# Varying a minibinder against an Entamoeba ubiquitin-like domain

Let's begin with the surface the binder covered: an exposed β-strand edge, with a hydrophobic stretch of helix beside it. It belongs to our target, a ubiquitin-like domain-containing protein from Entamoeba. Every structure here, and every gain, loss or tie in binding, was computed rather than measured.

Here is the target: MVCCFSIKRAKQTYYIVVVPSDTIGIVKQRLALVAGCAPELIGILSSDNKTLMSDDTQLGVSVEVGSLFYFLLRTQNGYEPLQIIDLV

And here is the starting 72-residue minibinder: SAAWRRTARWALRQIEPEIARVVGALASREFDRLPRPRASARRDPRHGILILQIRPDDGDLFAIIFPLRPPQ

Predicted structure:
């Protein structure tokens, strides 16, 4: 029913309370408020980090416990490269 | 600021009790990991959310975004 959507960018980690019917677009809007940018600049990668998810994608089963997502910001040259930082 | 516990309690009172229990457990676990947490909370009624940020001195910045309780 209620889940925490876990999402990272570089050194930042975000926990966003969601329900399965929420879409990626809703997550972007909430994330934009915290990240300090327009939601249009946010691209959320699939859990395997291979594709950008569309705004209309419902979270559904993708918000299971333990799933970790990453997001990227769009620059003038396209999206920034994915940067996975291990924190000590 | 030593006010982070008060800030977290204030934030958790603003959301549905089931959500507060889940988020309260997560926030408590994350606070145990952090040496000197700083917390801030703000409401965004236009989006119906409350944002709780927990910022360690050197490390992850993270935020927990809650749905606000509906107005009564």
């Amino acid at each position: 029913m209620v889940c925490c959507f876990s999402i990272k960018r570089a050194k930042q980690t975000y926990y966003i309370v969601v329900v399965p019917s929420d879409t990626i677009g809703i997550v972007k809007q909430r994330l934009a408020l915290v990240a300090g940018c327009a939601p249009e600049l946010i691209g959320i990668l699939s859990s395997d980090n291979k594709t950008l998810m569309s705004d209309d994608t419902q979270l559904g089963v993708s918000v299971e416990v333990g799933s970790l997502f990453y997001f990227l910001l769009r620059t003038q040259n396209g999206y920034e490269p994915l940067q996975i930082i291990d924190l000590v | 600021s030593a006010a982070w516990r008060r800030t977290a309690r204030w934030a958790l009172r603003q959301i549905e009790p089931e959500i507060a229990r889940v988020v309260g457990a997560l926030a408590s676990r994350e606070f145990d990991r952090l040496p000197r947490p700083r917390a801030s909370a703000r409401r965004d009624p236009r989006h119906g959310i409350l944002i709780l940020q927990i910022r360690p001195d050197d490390g992850d910045l993270f935020a927990i975004i809650f749905p606000l309780r509906p107005p009564q």

The binder's third strand lay along that edge, with L61, A63 and I65 making backbone hydrogen bonds to target T13, Y15 and V17. On one side, binder H47, I49, I51 and I65 met the target helix around L33 and V34. On the other, I19 and L26 of the binder's second helix covered target V2, V17 and Y15.

Each variant was made from, and compared with, the best design so far, which I'll call the parent sequence.

## E30D

From what the model said, E30D likely diminished binding. Binder E30, on the second helix, had only grazed target Y15, and the variant could not be placed reliably. Aspartate keeps the charge but is one carbon shorter, so reach may have mattered.

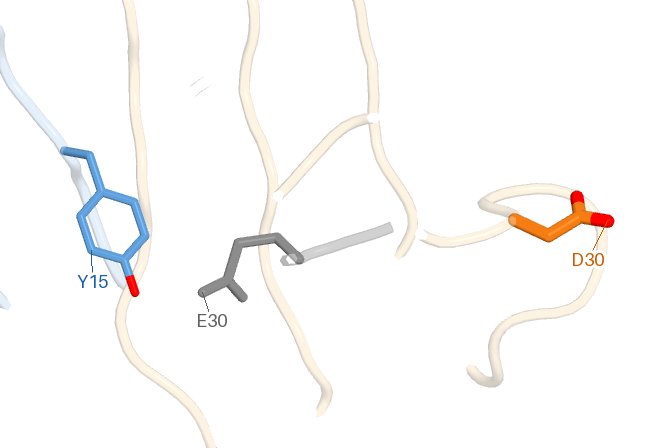
E30D laid onto the parent's pose near target Y15, with the old side chain gray, the new one orange and target residues blue. In every panel, a dashed line is a polar contact in that particular model; the description keeps to bonds found in a majority of the models.

## V23R, I64M and F66Y

With V23R, I64M and F66Y, the modelled binder appeared to bind far less tightly. In the parent sequence, F66 on the third strand had rested against target V17, which I64 and the helix residue V23 also brushed. No dependable pose emerged. Added charge and polarity may have suited this hydrophobic spot poorly, but we can't single out one mutation.

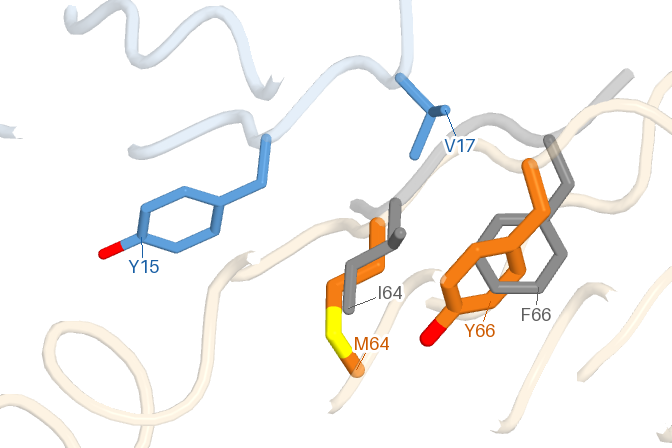
I64M and F66Y with target Y15 and V17.

## L26F

After L26F, the predicted affinity was about the same. On the binder's second helix, the larger ring kept leucine's contact with target Y15 and also reached target C4, V65 and G66. Meanwhile, binder I19 lost target V17, and binder R42 lost its hydrogen bond to the backbone of target L33. Perhaps these changes cancelled out. Leucine stayed.

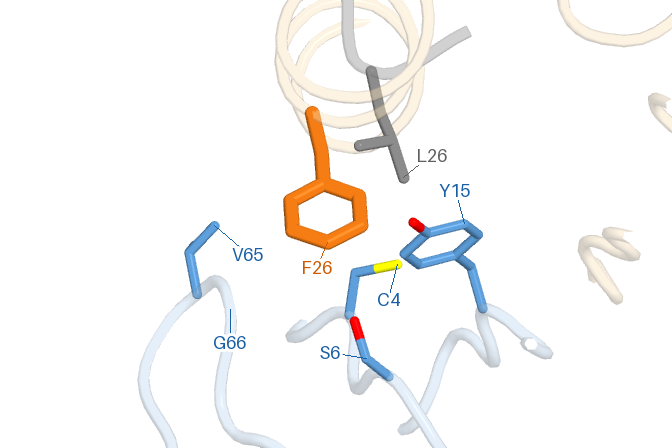
L26F among target C4, Y15, V65 and G66.

## E18Q

Let's talk about E18Q. It hurt predicted binding. Binder E18, on the second helix, had made only glancing contact with target M1, and the variant's placement was uncertain. Glutamine is nearly the same size as glutamate, which suggests that the negative charge contributed something.

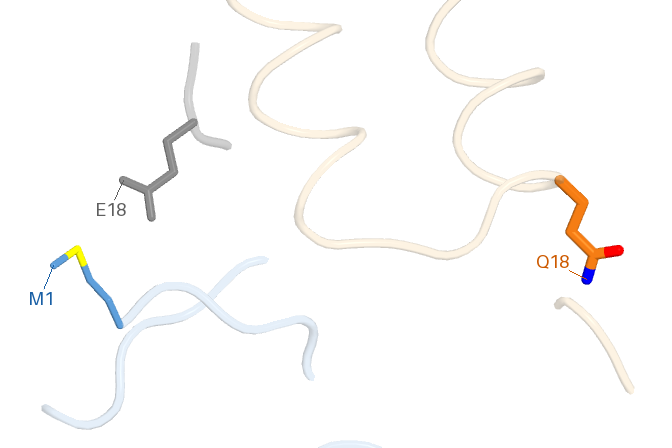
E18Q laid onto the parent's pose beside target M1.

## I49Q

By the model's estimate, I49Q likely weakened binding. Isoleucine on the binder's second strand had leaned against L33 of the target helix. There was no trustworthy new pose to inspect, but a polar amide is plausibly a poorer partner for that leucine.

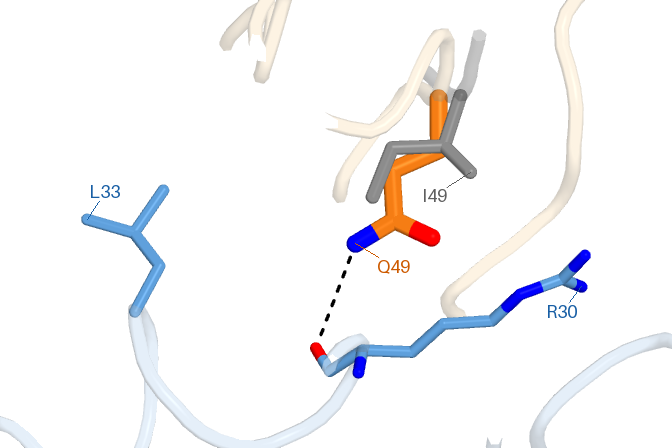
I49Q with target R30 and L33.

## E30V, R42K and I49S

With E30V, R42K and I49S, the binder was predicted to hold the target far less tightly. The original residues had, respectively, skimmed target Y15, hydrogen-bonded to the backbone of target L33 and nestled against that same leucine. The model settled on no convincing arrangement. Any of those contacts could have suffered, and the starting design remained the parent sequence.

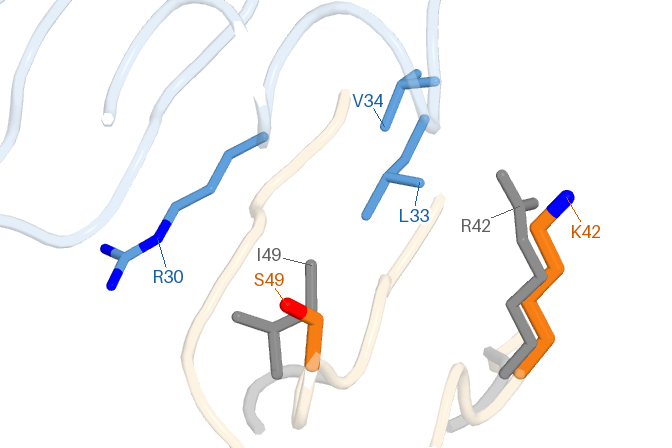
I49S and R42K near target R30, L33 and V34.

## D60R

After D60R, the computed affinity was far higher, and this variant became the parent sequence. Position 60 sat in the loop before the binder's third strand, where both side chains lay against target L87. Next door, binder L61 gained a backbone hydrogen bond to target K11, and binder L26 picked up target C4, although binder R42, F62 and A63 each lost a contact. Replacing aspartate may have let the loop settle and the strand pairing extend.

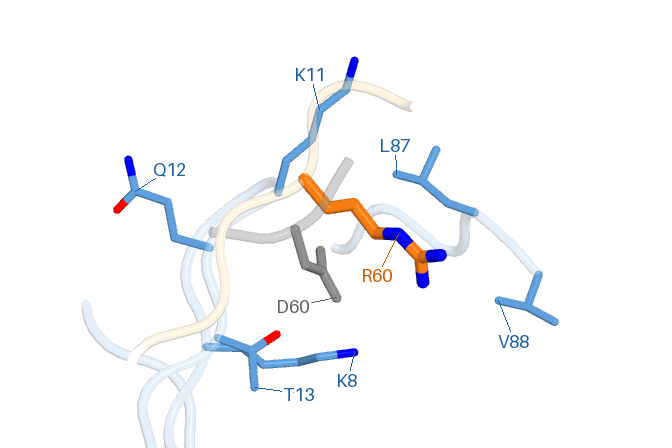
D60R with target K11, Q12, T13 and L87.

## I65W

Now let's talk about I65W. It left predicted binding about the same, and was not kept. On the binder's third strand, tryptophan preserved the backbone hydrogen bonds and the contacts with target I16, R30 and V34, while trading target Y14 for V17. Elsewhere, binder V22 gained target C3 and binder F66 lost V17. Apparently there was room for a large hydrophobic ring.

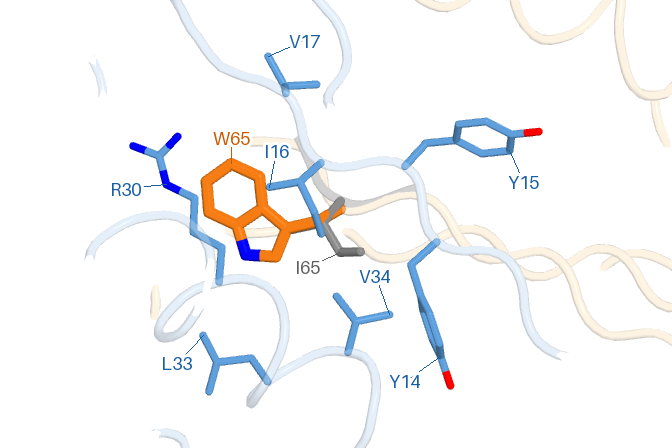
I65W among target Y14, I16, V17, R30 and V34.

## I65L

From what the model said, I65L likely reduced binding. Leucine maintained the strand pairing and still met target I16, R30 and V34, but lost isoleucine's contact with target Y14. These side chains differ only in where they branch, so the cost probably came from shape.

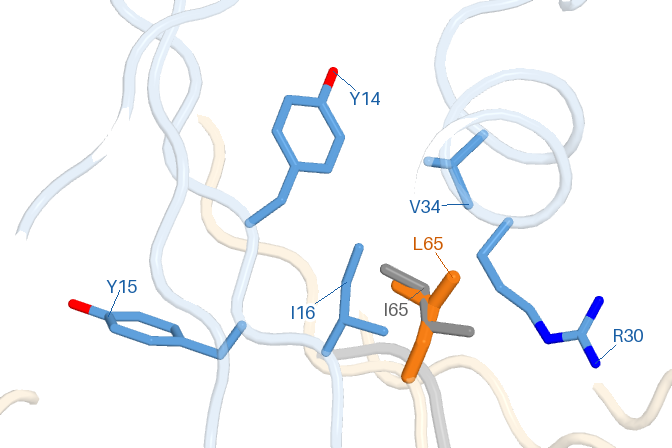
I65L with target Y14, I16, R30 and V34.

## E18V

With E18V, the binder appeared in the model to bind far less tightly. Glutamate had hovered at the edge of target M1 and V2, whereas valine sat against target C4. New contacts formed elsewhere, but binder I19 lost target V2 and V17, and binder L26 lost C4. Both mutations at position 18 removed a charge and fared worse, so the acid may have helped position the second helix.

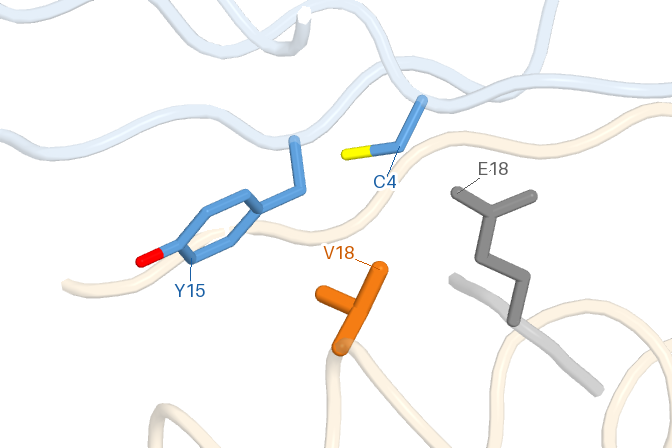
E18V near target C4 and Y15, with the parent laid onto the new pose.

## I65Y

After I65Y, the expected affinity was lower. Yet tyrosine retained all of isoleucine's partners and added a hydrogen bond to the backbone of target R30. Other contacts with the target helix appeared too, while binder I19 lost target V2 and binder I49 lost target L33. The contacts alone didn't explain the decline.

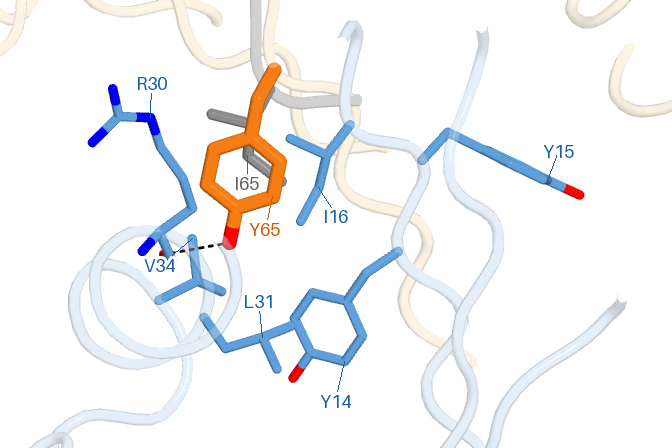
I65Y among target Y14, I16, R30 and V34.

## P67Y

Let's turn to P67Y. It hurt binding in the prediction. Proline, late in the binder's third strand, had rested on target V17. Tyrosine kept that contact and also reached target R30, forming a hydrogen bond. Those gains don't account for a loss, though proline's restraint on the backbone may have been useful.

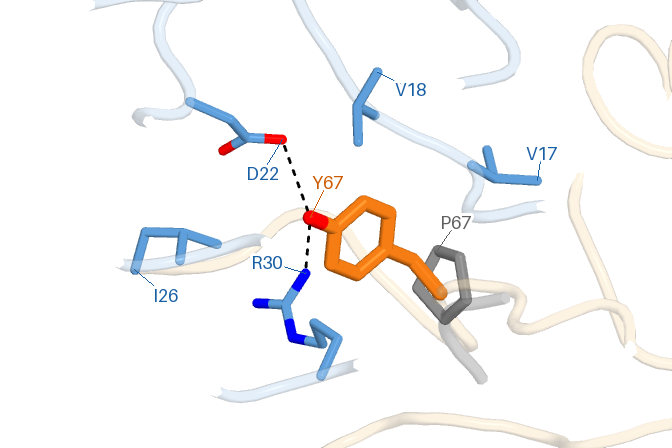
P67Y with target V17, I26 and R30.

## I65T

According to the model, I65T likely diminished binding greatly. The backbone hydrogen bonds survived, but the side chain lost target Y14, I16 and R30, keeping only V34. Threonine branches like isoleucine, but it was probably too small and polar to fill the space between the target's strand and helix.

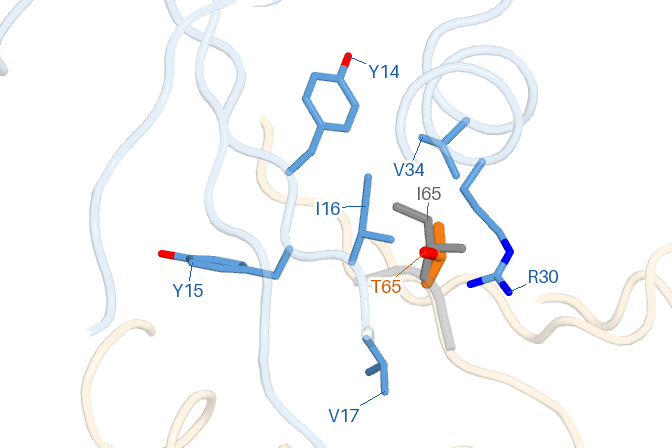
I65T beside target Y14, I16, R30 and V34.

## I19A, F31I and I64V

With I19A, F31I and I64V, the modelled binder appeared to bind much less tightly. All three side chains shrank. On the second helix, A19 scarcely reached target V2 and V17, and I31 lost phenylalanine's hold on target Y15. On the third strand, V64 still met Y15. Lost hydrophobic packing plausibly outweighed new contacts, including a hydrogen bond from binder E30 to Y15, though the mutations' separate costs remained unknown.

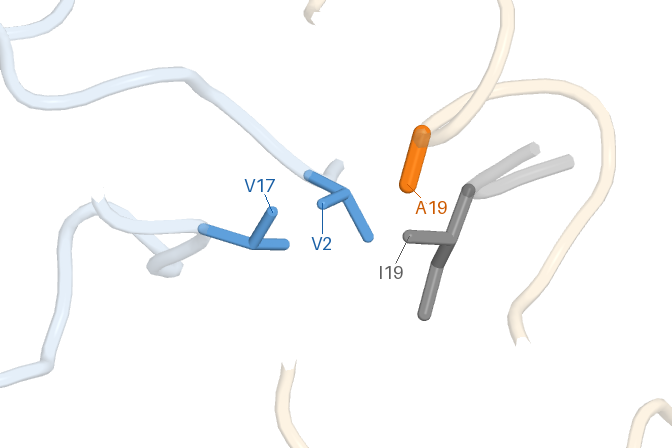
I19A with target V2 and V17.

## A63T, I65L and F66A

After A63T, I65L and F66A, the predicted affinity was higher, and all three entered the parent sequence. Along the binder's third strand, T63 kept alanine's backbone bonds and its contact with target Y14, and added target V34. Binder L65 again lost Y14, while A66 still met target V17 as phenylalanine had. Since I65L alone had been unfavorable, one or both companions presumably compensated, perhaps with threonine filling space beside the leucine.

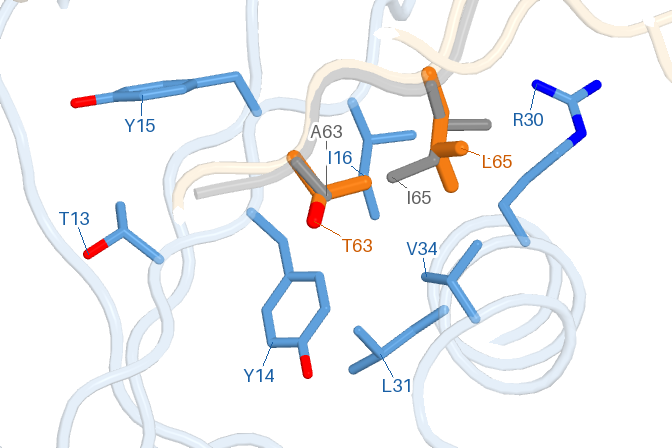
I65L and A63T with target Y14, I16, R30 and V34.

## T7L, V22Q and P56A

Let's talk about T7L, V22Q and P56A. Together they hardly changed computed binding, and were not carried forward. Binder positions 7, in the first helix, and 56, in a loop, had no lasting target contact before or after. On the second helix, Q22 only brushed target V2, where valine had sat snugly. A few other contacts faded, possibly offset by a new hydrogen bond from the backbone of binder D58 to target K11.

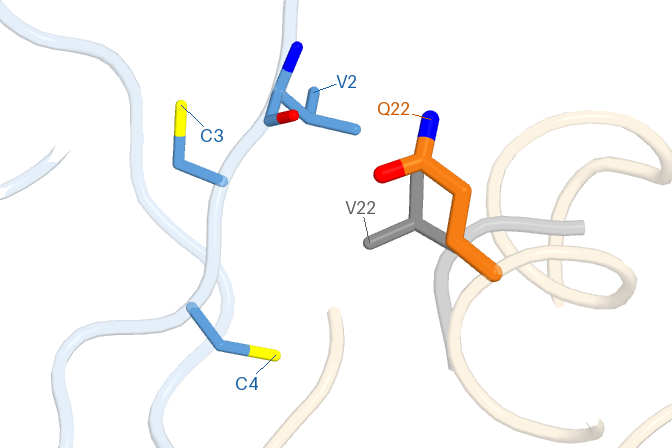
V22Q beside target V2, C3 and C4.

## R60I

From what the model said, R60I likely had little effect on binding, so arginine stayed. Isoleucine kept target L87 and added target K11, while the binder's second helix lost some packing against target C4 and Y15. Because an uncharged residue served about as well, the earlier gain at this position may have come mainly from removing aspartate.

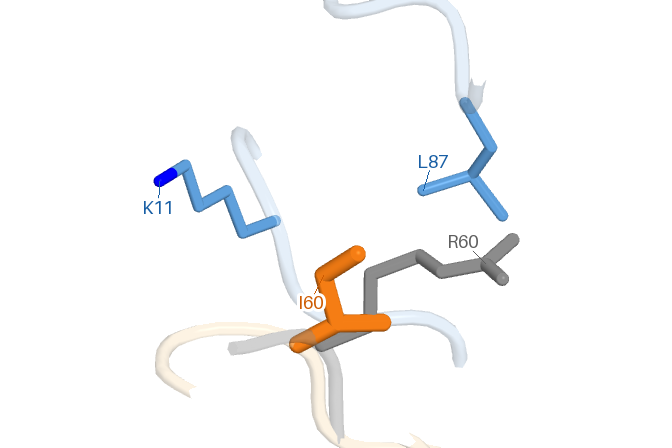
R60I with target K11 and L87.

## E30R

With E30R, the binder was predicted to bind far less tightly. In this parent sequence, binder E30 both lay against target Y15 and hydrogen-bonded to it. Arginine found no stable partner, the pose shifted, and binder I19 and L26 lost contacts with target V2, V17 and C4. Taken with E30D, this suggested that glutamate's charge and length both mattered.

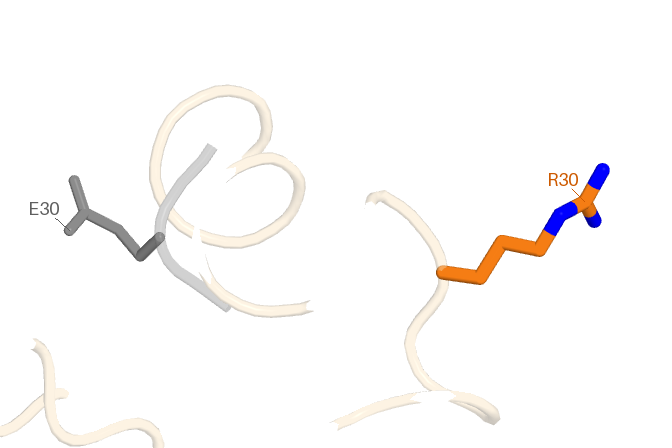
E30R with the parent laid onto the new pose and no target residue close enough to draw.

## I49L

After I49L, the modelled affinity was higher, and the mutation was kept. Isoleucine on the binder's second strand had pressed against target L33, whereas leucine only skimmed target R30 and L33. Binder L26 also lost target C4, and binder L61 lost target Q12. Unlike glutamine, leucine kept the position hydrophobic, but the contacts didn't explain why it surpassed isoleucine.

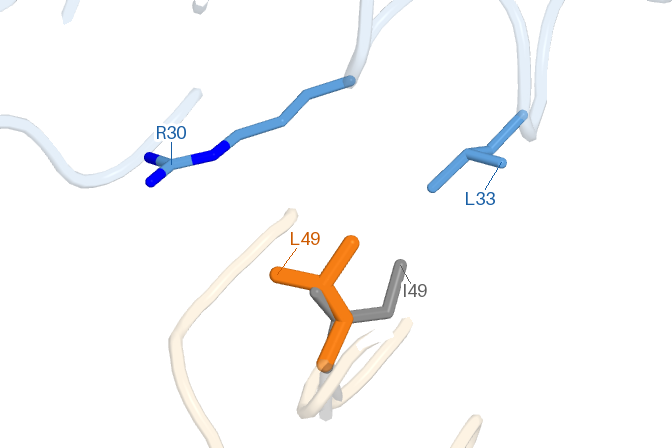
I49L near target R30 and L33.

## I49L, D60R, A63T, I65L and F66A together

The best design overall carried these five mutations. Its interface was modelled with confidence, and its predicted binding was far better than the starting design's.

Here is its sequence: SAAWRRTARWALRQIEPEIARVVGALASREFDRLPRPRASARRDPRHGLLILQIRPDDGRLFTILAPLRPPQ

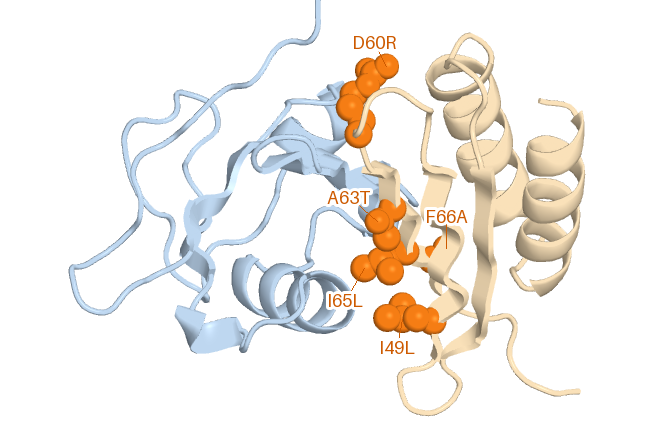
The whole final complex, with the target pale blue, the binder pale orange and side chains that differ from the start as orange spheres.

So what did this target want from a binder? The predictions favored a strand paired along its edge, with binder L61, T63 and L65 making backbone hydrogen bonds to target K11, T13, Y15 and V17. Position 65 also needed a substantial hydrophobic side chain against target I16, R30 and V34. Isoleucine and tryptophan served about equally, while leucine came out ahead only alongside T63 and A66. Nearby, the predictions preferred leucine at binder position 49, by target L33, and arginine or isoleucine at position 60, by target L87.

On the binder's second helix, they favored glutamate at 18 and 30, the latter hydrogen-bonding to target Y15. Hydrophobic bulk at binder positions 19 and 31, over target V2, V17 and Y15, also seemed worth keeping, although that evidence came from a combined variant.

They argued against aspartate at binder position 60, glutamine at 49, threonine or tyrosine at 65, and tyrosine in place of P67. And I'll leave you with one caution from those two tyrosines: each added a hydrogen bond to the target, and each lowered the predicted affinity.